The starting design was a 65-residue helical minibinder, modelled against a bacterial BMP family ABC transporter substrate-binding protein.

Target: MRPEHIRRAEPPTDTGLLNLPSPSCLERTVMHSVKGHGRSWRTRCVVALLCVAAVGACGEDMDEPSSALRAALLTSGPVSDAGWYAGAYDGLLLIEDSMDASVSHQQTATPAEYDEAFIAYASAGYDIIFAHGNEYQDAAIRAGEQFPDVRIIVSGGGRVSENVVPLIFRLEEGTYLAGMAAAYMTESRIVGMVGGVAIPPAEGAFRAFEAGVRAVDPGIEVLEVFTGDWDDVAAAKEATVAQLSQGADVIIHNLDAASFAVFQAVREVVDDGRVAYAIGMNGDQNAVAPDVILGSAVIRIPEAFLSTARRWQAEGVGGAPIYANTEQDVIDFVFNPELIDRVPAEAIERVAATKSAIREGEVDLPRVIVVEGEVEGR

Starting design: SPVADARIAFIFSVSSGEAAKSLAKYMLDEGFITPEEVASYVRRNPEKLRRAQPPLREYLELFLQ

Computed backbone of the complex, before any changes:
Amino acid sequence: MRPEHIRRAEPPTDTGLLNLPSPSCLERTVMHSVKGHGRSWRTRCVVALLCVAAVGACGEDMDEPSSALRAALLTSGPVSDAGWYAGAYDGLLLIEDSMDASVSHQQTATPAEYDEAFIAYASAGYDIIFAHGNEYQDAAIRAGEQFPDVRIIVSGGGRVSENVVPLIFRLEEGTYLAGMAAAYMTESRIVGMVGGVAIPPAEGAFRAFEAGVRAVDPGIEVLEVFTGDWDDVAAAKEATVAQLSQGADVIIHNLDAASFAVFQAVREVVDDGRVAYAIGMNGDQNAVAPDVILGSAVIRIPEAFLSTARRWQAEGVGGAPIYANTEQDVIDFVFNPELIDRVPAEAIERVAATKSAIREGEVDLPRVIVVEGEVEGR
Amino acid sequence: SPVADARIAFIFSVSSGEAAKSLAKYMLDEGFITPEEVASYVRRNPEKLRRAQPPLREYLELFLQ
């Protein structure tokens, strides 16, 4: 699995399939597209109006609620990837279903296509464009300058304007909590981290895990290795066995397919009579190996998208980054219910209290990615 | 069976279709999941199979026969 780069938007063809010969004075209602919810609602209204309008020009009664959200998604890769792009697409569908929104998705491959897609959606009157990846950052700023009424959300971006904001998934909040849990559970006072590719978000997640461990017990040793591959099962197993042999008894991963090998290596020493645990990442993996996974640091991309769209509707979006850890639990640490009886009550209470303190801005977390501009005091 | 379901769901969550297929084969070869458990899961979740990338989908379809 690629690390959680929170990191990565067709214009509607509103007339292509339907040529309805109607008096031109009645065509002004097209701006009220609707989404996967009241489709028959629009059709019934149009039919009723046409039957009535033939009598008395009641065309003004096509009163589609102007508050219906229109949301677009741009991705630079396929939404069948089962990960980063799929999460964003599921988020777009969640917005559609939860908010009765009209949605559209477009995959773009080149910087020129980024600009074209932004212009097409913005000029069509979309309210929000989710551009899922930092590669959209420059095109998003250009489109935001040209179309001040649209809101553009750049997953993993770093620049802020009045109508273009980054959506920041703070995975480090979940891994900080995981580090605290690891520190309470270690008996050897050695814990380990096994990553895939050493990119800034993955390194930042591990810095936060280490900080969480040290917040509980600064004397705990934290081992680290990056195998160089998200999916190499053999490399991940070998790396995990090496850390276990050095005495580590709680191991967090940041891998994709290869994460199962971490769980297997821990399982093997547990079967031999050691007390040891693994920690899951990205998704709730607790049930994958419920006898060894202490808990999982999770990212809920679809909930971040829904939360952002709801914020836009309630109070607007712009001028400041969106951190995807607000009231919707987008970033979390989820204890494994099968092992929670082994966890001291103090650990559970402190993890919960620290989670609340992080939400309130009361905990300084190490991070690799910093939003420039507005955050830096300009 | 809940563990097997979680493992198979995890296979479907792997970003690379080739890596997902390799992981499925590994879990089957090592006995972490069985052919019967795969077939049962896929029959209960046909949309996940249909949405899967071709390497994984084509491999798992073999267990529906």
């Amino acid at each position: 699995m690629r690390p959680e780069h929170i990191r990565r938007a067709e214009p509607p063809t509103d007339t292509g399939l339907l040529n309805l010969p109607s008096p031109s004075c009645l065509e002004r209602t097209v701006m009220h597209s609707v989404k996967g919810h009241g489709r028959s609602w629009r059709t019934r209204c149009v039919v009723a109006l046409l039957c009535v309008a033939a009598v008395g020009a009641c065309g003004e009664d096509m009163d589609e609620p102007s508050s219906a959200l229109r949301a677009a998604l741009l991705t630079s890769g396929p939404v069948s990837d089962a990960g980063w792009y799929a999460g964003a697409y599921d988020g777009l569908l969640l917005i559609e279903d939860s908010m009765d929104a009209s949605v559209s998705h477009q995959q773009t491959a080149t910087p020129a296509e980024y600009d074209e897609a932004f212009i097409a959606y913005a000029s069509a009157g979309y309210d929000i464009i989710f551009a899922h990846g930092n590669e959209y950052q420059d095109a998003a700023i250009r489109a935001g300058e040209q179309f001040p009424d649209v809101r553009i959300i750049v997953s993993g971006g770093g620049r802020v304007s009045e109508n273009v904001v980054p959506l920041i998934f703070r995975l480090e909040e979940g891994t900080y909590l995981a580090g605290m849990a690891a520190a309470y559970m270690t008996e050897s006072r050695i814990v380990g981290m096994v990553g895939g590719v050493a990119i800034p978000p993955a390194e930042g997640a591990f810095r936060a895990f280490e900080a969480g461990v040290r917040a509980v017990d600064p004397g705990i040793e934290v081992l680290e290795v990056f195998t160089g591959d998200w999916d190499d099962v053999a490399a991940a197993k070998e790396a995990t066995v090496a850390q276990l042999s050095q005495g580590a008894d709680v191991i967090i991963h940041n891998l994709d397919a290869a994460s199962f090998a971490v769980f297997q290596a821990v399982r093997e020493v547990v079967d031999d009579g050691r007390v040891a645990y693994a920690i899951g990442m990205n998704g709730d993996q607790n049930a994958v190996a419920p006898d060894v996974i202490l808990g999982s640091a999770v990212i809920r991309i679809p909930e971040a998208f829904l939360s952002t769209a709801r914020r836009w509707q309630a109070e607007g979006v712009g001028g400041a980054p969106i951190y995807a850890n607000t009231e919707q639990d987008v970033i979390d640490f989820v204890f494994n219910p099968e092992l929670i009886d082994r966890v001291p009550a103090e650990a559970i209470e402190r993890v919960a209290a620290t989670k609340s303190a992080i939400r309130e801005g009361e905990v300084d977390l190490p991070r690799v990615i910093v939003v420039e501009g507005e955050v830096e005091g300009r | 069976s809940p563990v097997a379901d979680a493992r198979i769901a995890f296979i479907f969550s792997v970003s690379s279709g080739e890596a997902a297929k390799s992981l499925a084969k590994y879990m089957l070869d090592e006995g972490f999941i069985t052919p019967e458990e795969v077939a049962s899961y896929v029959r209960r979740n046909p949309e996940k199979l249909r949405r899967a990338q071709p390497p994984l989908r084509e491999y798992l379809e073999l267990f529906l026969q």

The binder's first helix laid V3, A6, R7 and F10 against the target's A287, V288 and P290. In the following loop, V14 touched target A257 and S15 hydrogen-bonded to target D256. Binder L23, Y26, M27 and F32 gathered around target F260, while binder R51 formed a salt bridge with target D90. All structures and binding changes described here were computed, and none was confirmed by measurement.

The first design, F32→E, was predicted to be beneficial. The phenylalanine had rested on target F260 and Q264. Glutamate kept the F260 contact, hydrogen-bonded to Q264 and formed a salt bridge with target R267, suggesting that this edge of the site rewards polar partners. The binder shifted, and its E30 also bonded to Q264. This became the best design so far.

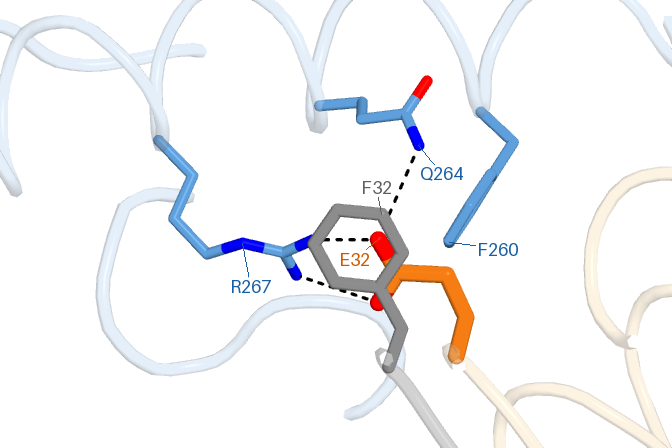
F32→E beside target F260, Q264 and R267, with the old side chain gray, the new one orange and target residues blue. Only one of the repeated predictions is pictured each time, with dashes for its possible hydrogen bonds; the discussion ignores those that don't recur across predictions.

Carrying F10→E + E30→L + A52→F, the binder was predicted to bind far worse than the best design so far. It could not be placed reliably. Position 10 had lain near target D256 and F260, where a negative charge may be unwelcome, and leucine could not make E30's hydrogen bond to target Q264. A52 had no stable contact. No single mutation could be blamed.

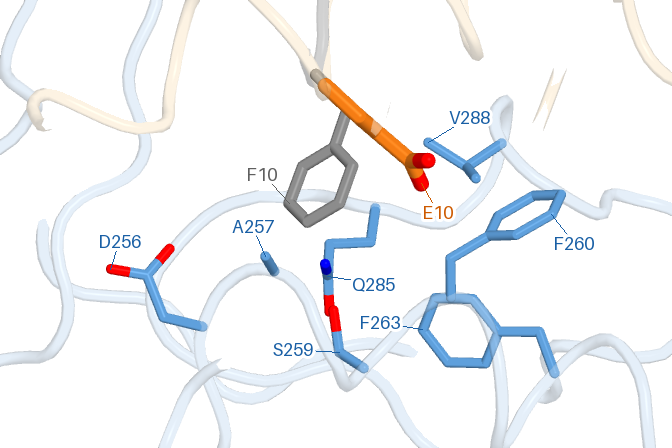
F10→E, overlaid on the earlier pose, near target D256, F260 and V288.

With the best design so far as the baseline, V14→N lowered predicted affinity. Asparagine still touched target A257 and added a hydrogen bond to its backbone, but the binder moved and its S15 lost both bonds to target D256. The new bond apparently did not repay that loss.

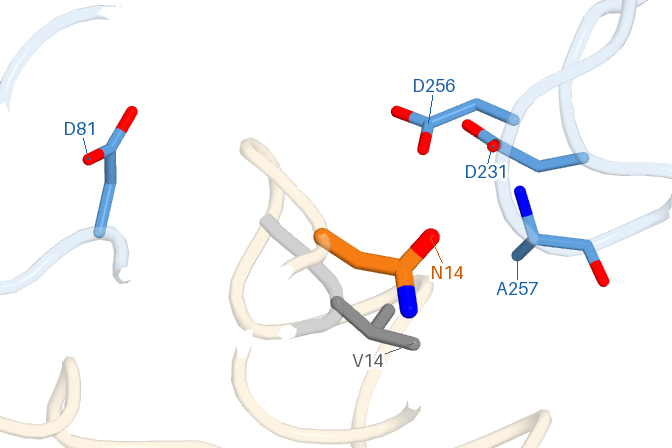
V14→N near target D256 and A257.

With S16→I, predicted binding suffered greatly. Serine had only grazed target D231, and isoleucine merely brushed D231 and target R8. The contacts do not explain so large a drop.

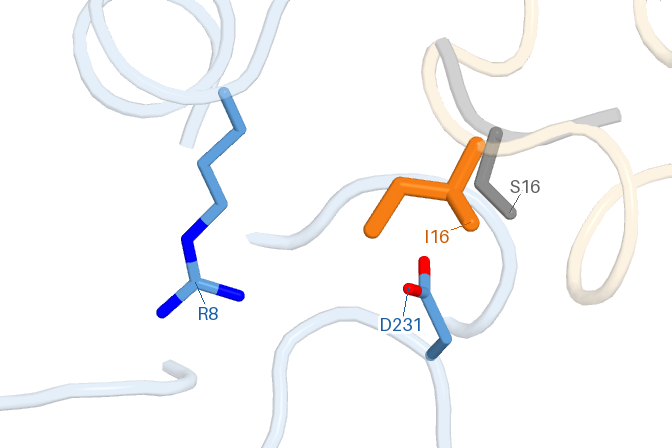
S16→I near target R8 and D231.

The A52→H design was judged inconsequential for predicted binding. Alanine had no lasting contact, and histidine only just reached target S80, although binder Y26 slipped off target F260. The mutation was not kept.

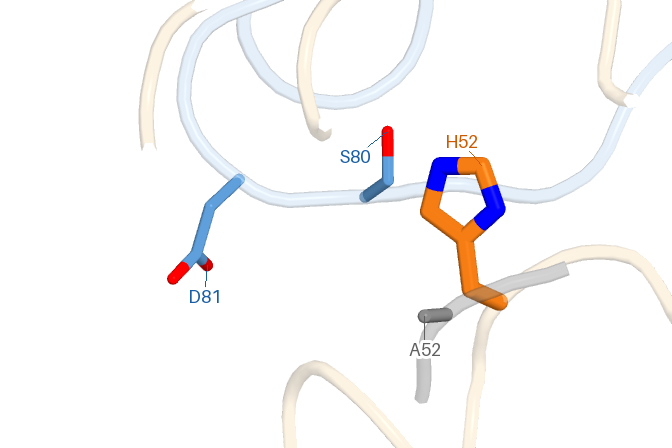
A52→H near target S80 and D81.

Carrying S15→L + E32→Q + K48→Q, the binder was expected to bind better than the best design so far. Leucine gave up serine's side-chain bond to target D256 but retained the backbone one. Q32 traded the salt bridge for a hydrogen bond to target R267, while still engaging F260 and Q264. Where K48 had skimmed target D81, Q48 settled against target S80 and bonded to its backbone.

As the binder shifted, its S13 gained a backbone-to-backbone bond with D81, and its Y26 and E30 let go of Q264. A firmer hold on this target loop may have helped, though the credit cannot be divided. All three mutations were carried forward.

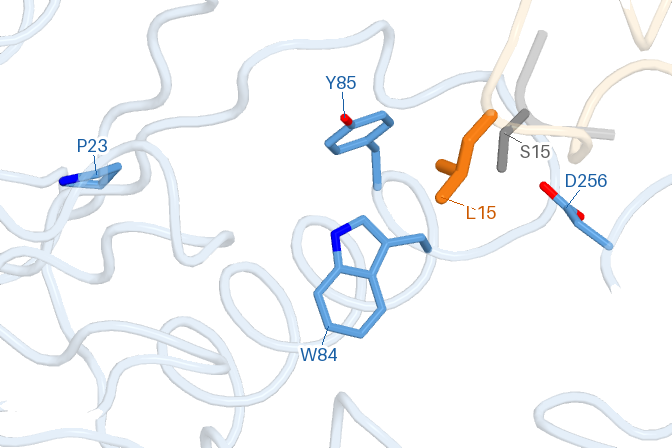
S15→L near target W84, Y85 and D256.

Against this new baseline, F12→L + S16→R + Q48→R sharply lowered predicted affinity. Position 12 stayed marginally in touch with target D81, and R16 gained a salt bridge with target D231. However, R48 lost glutamine's hold on target S80, and the binder moved. The added salt bridge was evidently not enough to offset the other changes.

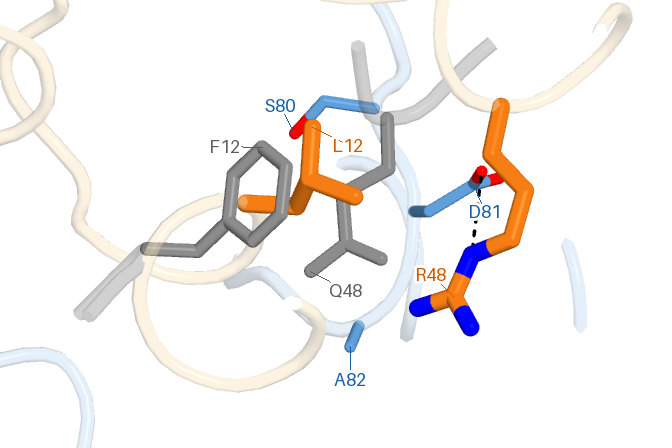
Q48→R and F12→L near target S80, D81 and A82.

With L23→K, computed binding suffered severely, and no dependable pose emerged. Leucine had nestled against target A257 and F260. Lysine probably put a charge into a nonpolar patch with nothing to compensate for its burial.

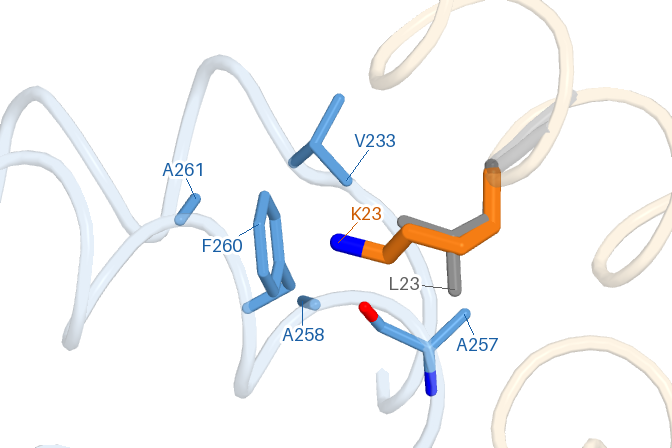
L23→K, overlaid on the earlier pose, near target V233, A257 and F260.

The R7→T + F12→L + L15→Q design was predicted to be strongly detrimental. Its position on the target was too uncertain to read new contacts. R7 had lain across target F260 and V288 and bonded to the V288 backbone, a reach threonine lacks. F12 had been on the fringe of target D81, and L15 had held target D256 through its backbone. Their separate contributions remained unknown.

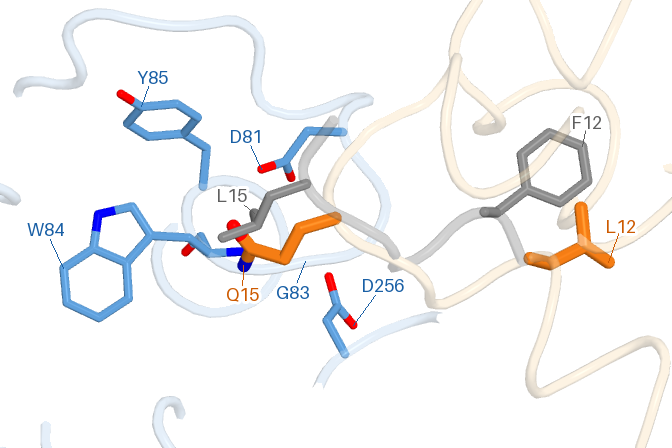
L15→Q and F12→L near target D81, W84, Y85 and D256.

Carrying F12→L + L23→F + R51→L, the binder was modelled to bind far worse than the best design so far. F23 added target V233 to leucine's contacts with A257 and F260. L51 engaged target S80, which arginine had only skirted, and L12 remained peripheral. Meanwhile, binder Y26 left F260 and replaced Q32 as the partner of target Q264. The larger ring may have crowded its neighbors, but it was not tested alone.

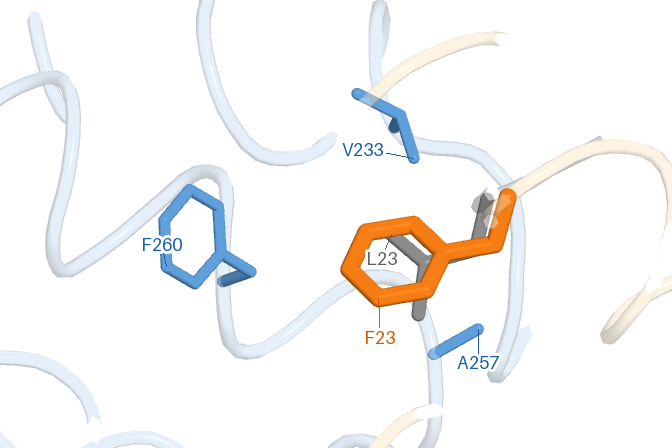
L23→F against target V233, A257 and F260.

Relative to the best design so far, A19→I greatly lowered expected affinity. Both residues touched target D231, but with isoleucine the binder shifted. Its L15 lost the bond to target D256, L23 left target F260, and Q32 lost its bond to target Q264. Despite some new contacts elsewhere, the site seemed to have room only for a small side chain.

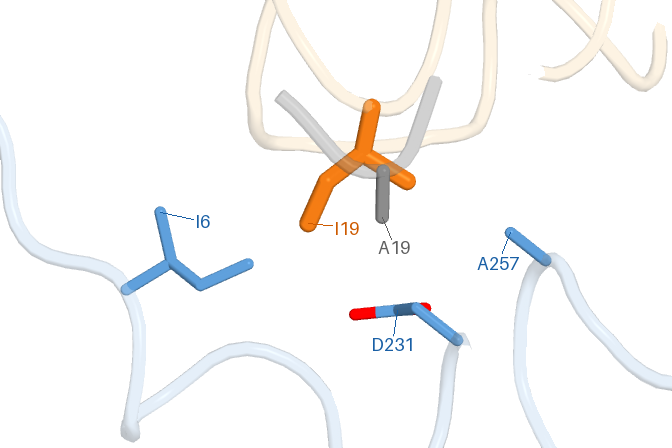
A19→I near target D231 and A257.

With F12→N, predicted binding suffered heavily. Phenylalanine had hardly met target D81, whereas asparagine bonded to the backbone of target S80. Binder Q48 lost its own bond to that backbone. This exchange hardly explains the size of the drop, so the ring may have a role, such as supporting the binder's fold, that interface contacts miss.

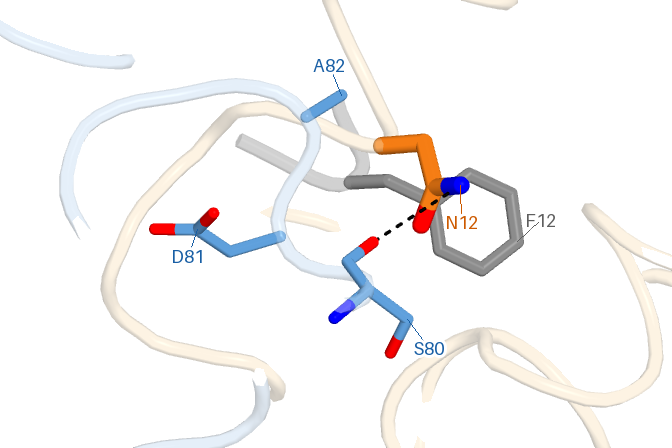
F12→N near target S80, D81 and A82.

The A6→V design came out neutral for predicted binding. Valine lay on target A287 and V288 just as alanine had. Binder Y26 gained contact with target A261 and Q264, while Q32 lost its bond to Q264. The extra bulk seemed tolerated but unrewarded, and A6 stayed.

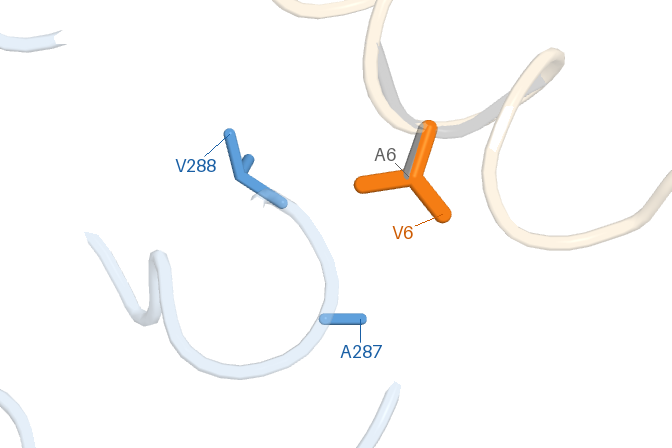
A6→V against target A287 and V288, with the old binder overlaid on the new pose.

Carrying R7→E, the binder was predicted to bind worse than the best design so far. Arginine sat close to the like charge of target R267, so reversal might have seemed attractive. Yet glutamate formed no salt bridge, lost the bond to the target's V288 backbone and scarcely reached F260 or V288. The binder shifted, loosening A6 and Q32 too. Arginine's reach and contacts apparently outweighed any repulsion.

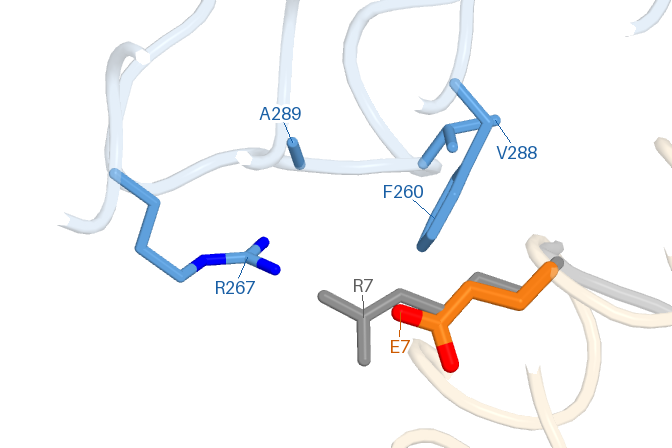
R7→E near target F260, R267 and V288.

From the same baseline, R7→Q + Q32→L + Q48→K lowered computed affinity by a wide margin. Q7 preserved arginine's packing and backbone bond. L32 still touched target F260 and Q264 but could not hydrogen-bond to Q264 or R267. K48 swapped the target S80 bond for a salt bridge with D81, and binder S13 lost its backbone bond to D81. The lost hydrogen bonds are a plausible cause, though no mutation was isolated.

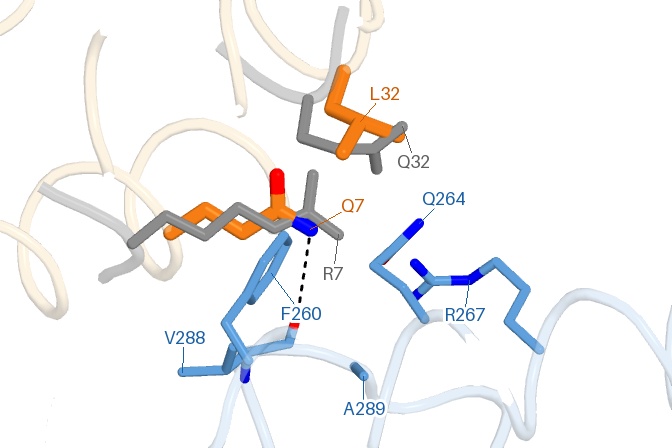
R7→Q and Q32→L near target F260, Q264, R267 and V288.

With F12→L + L15→F + R51→K, predicted binding suffered badly. F15 kept the backbone bond to target D256, L12 remained at the margin, and K51 moved onto target S80. The binder shifted, however, separating its Q32 from target Q264 and breaking the bond between its S13 and target D81. Every design containing F12→L had fared far worse, but always alongside other mutations.

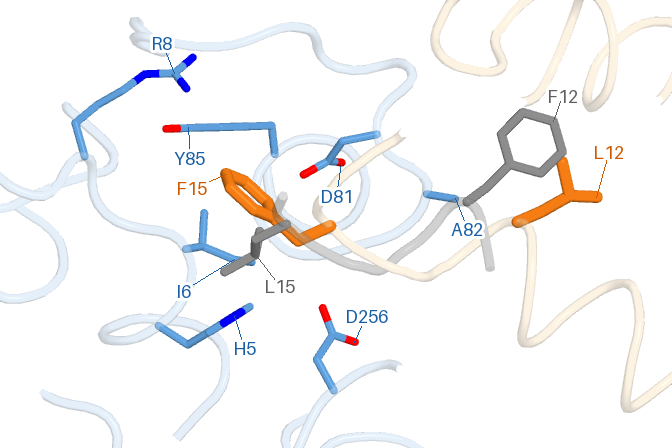
L15→F and F12→L near target D81, A82, Y85 and D256.

The best design overall was therefore S15→L + F32→Q + K48→Q, reached by way of F32→E. It had a confidently modelled interface and was predicted to bind far better than the start.

Final design: SPVADARIAFIFSVLSGEAAKSLAKYMLDEGQITPEEVASYVRRNPEQLRRAQPPLREYLELFLQ

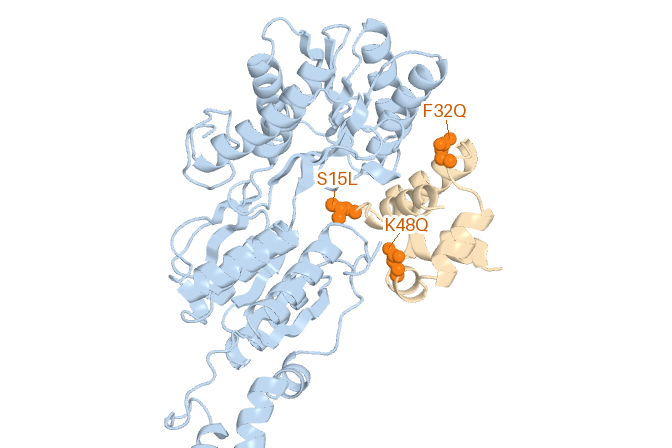
The final complex, with the target pale blue, the binder pale orange and side chains that differ from the start as orange spheres.

For this target, the predictions favor a nonpolar center on its A257 and F260, supplied by binder V14, L23, Y26 and M27. Beside it, binder V3, A6 and the long R7 cover target P290, A287 and V288, with alanine or valine acceptable at position 6. The edges favor hydrogen bonding: a polar residue at binder position 32 for target Q264 and R267, glutamine at 48 for target S80, and the backbones of positions 13 and 15 for target D81 and D256.

They also favor keeping binder A19 small and retaining F12 and S16, although those two make little contact. Changes to avoid include a positive charge at position 23, a negative one at 7, and any new hydrogen bond or salt bridge that displaces existing ones.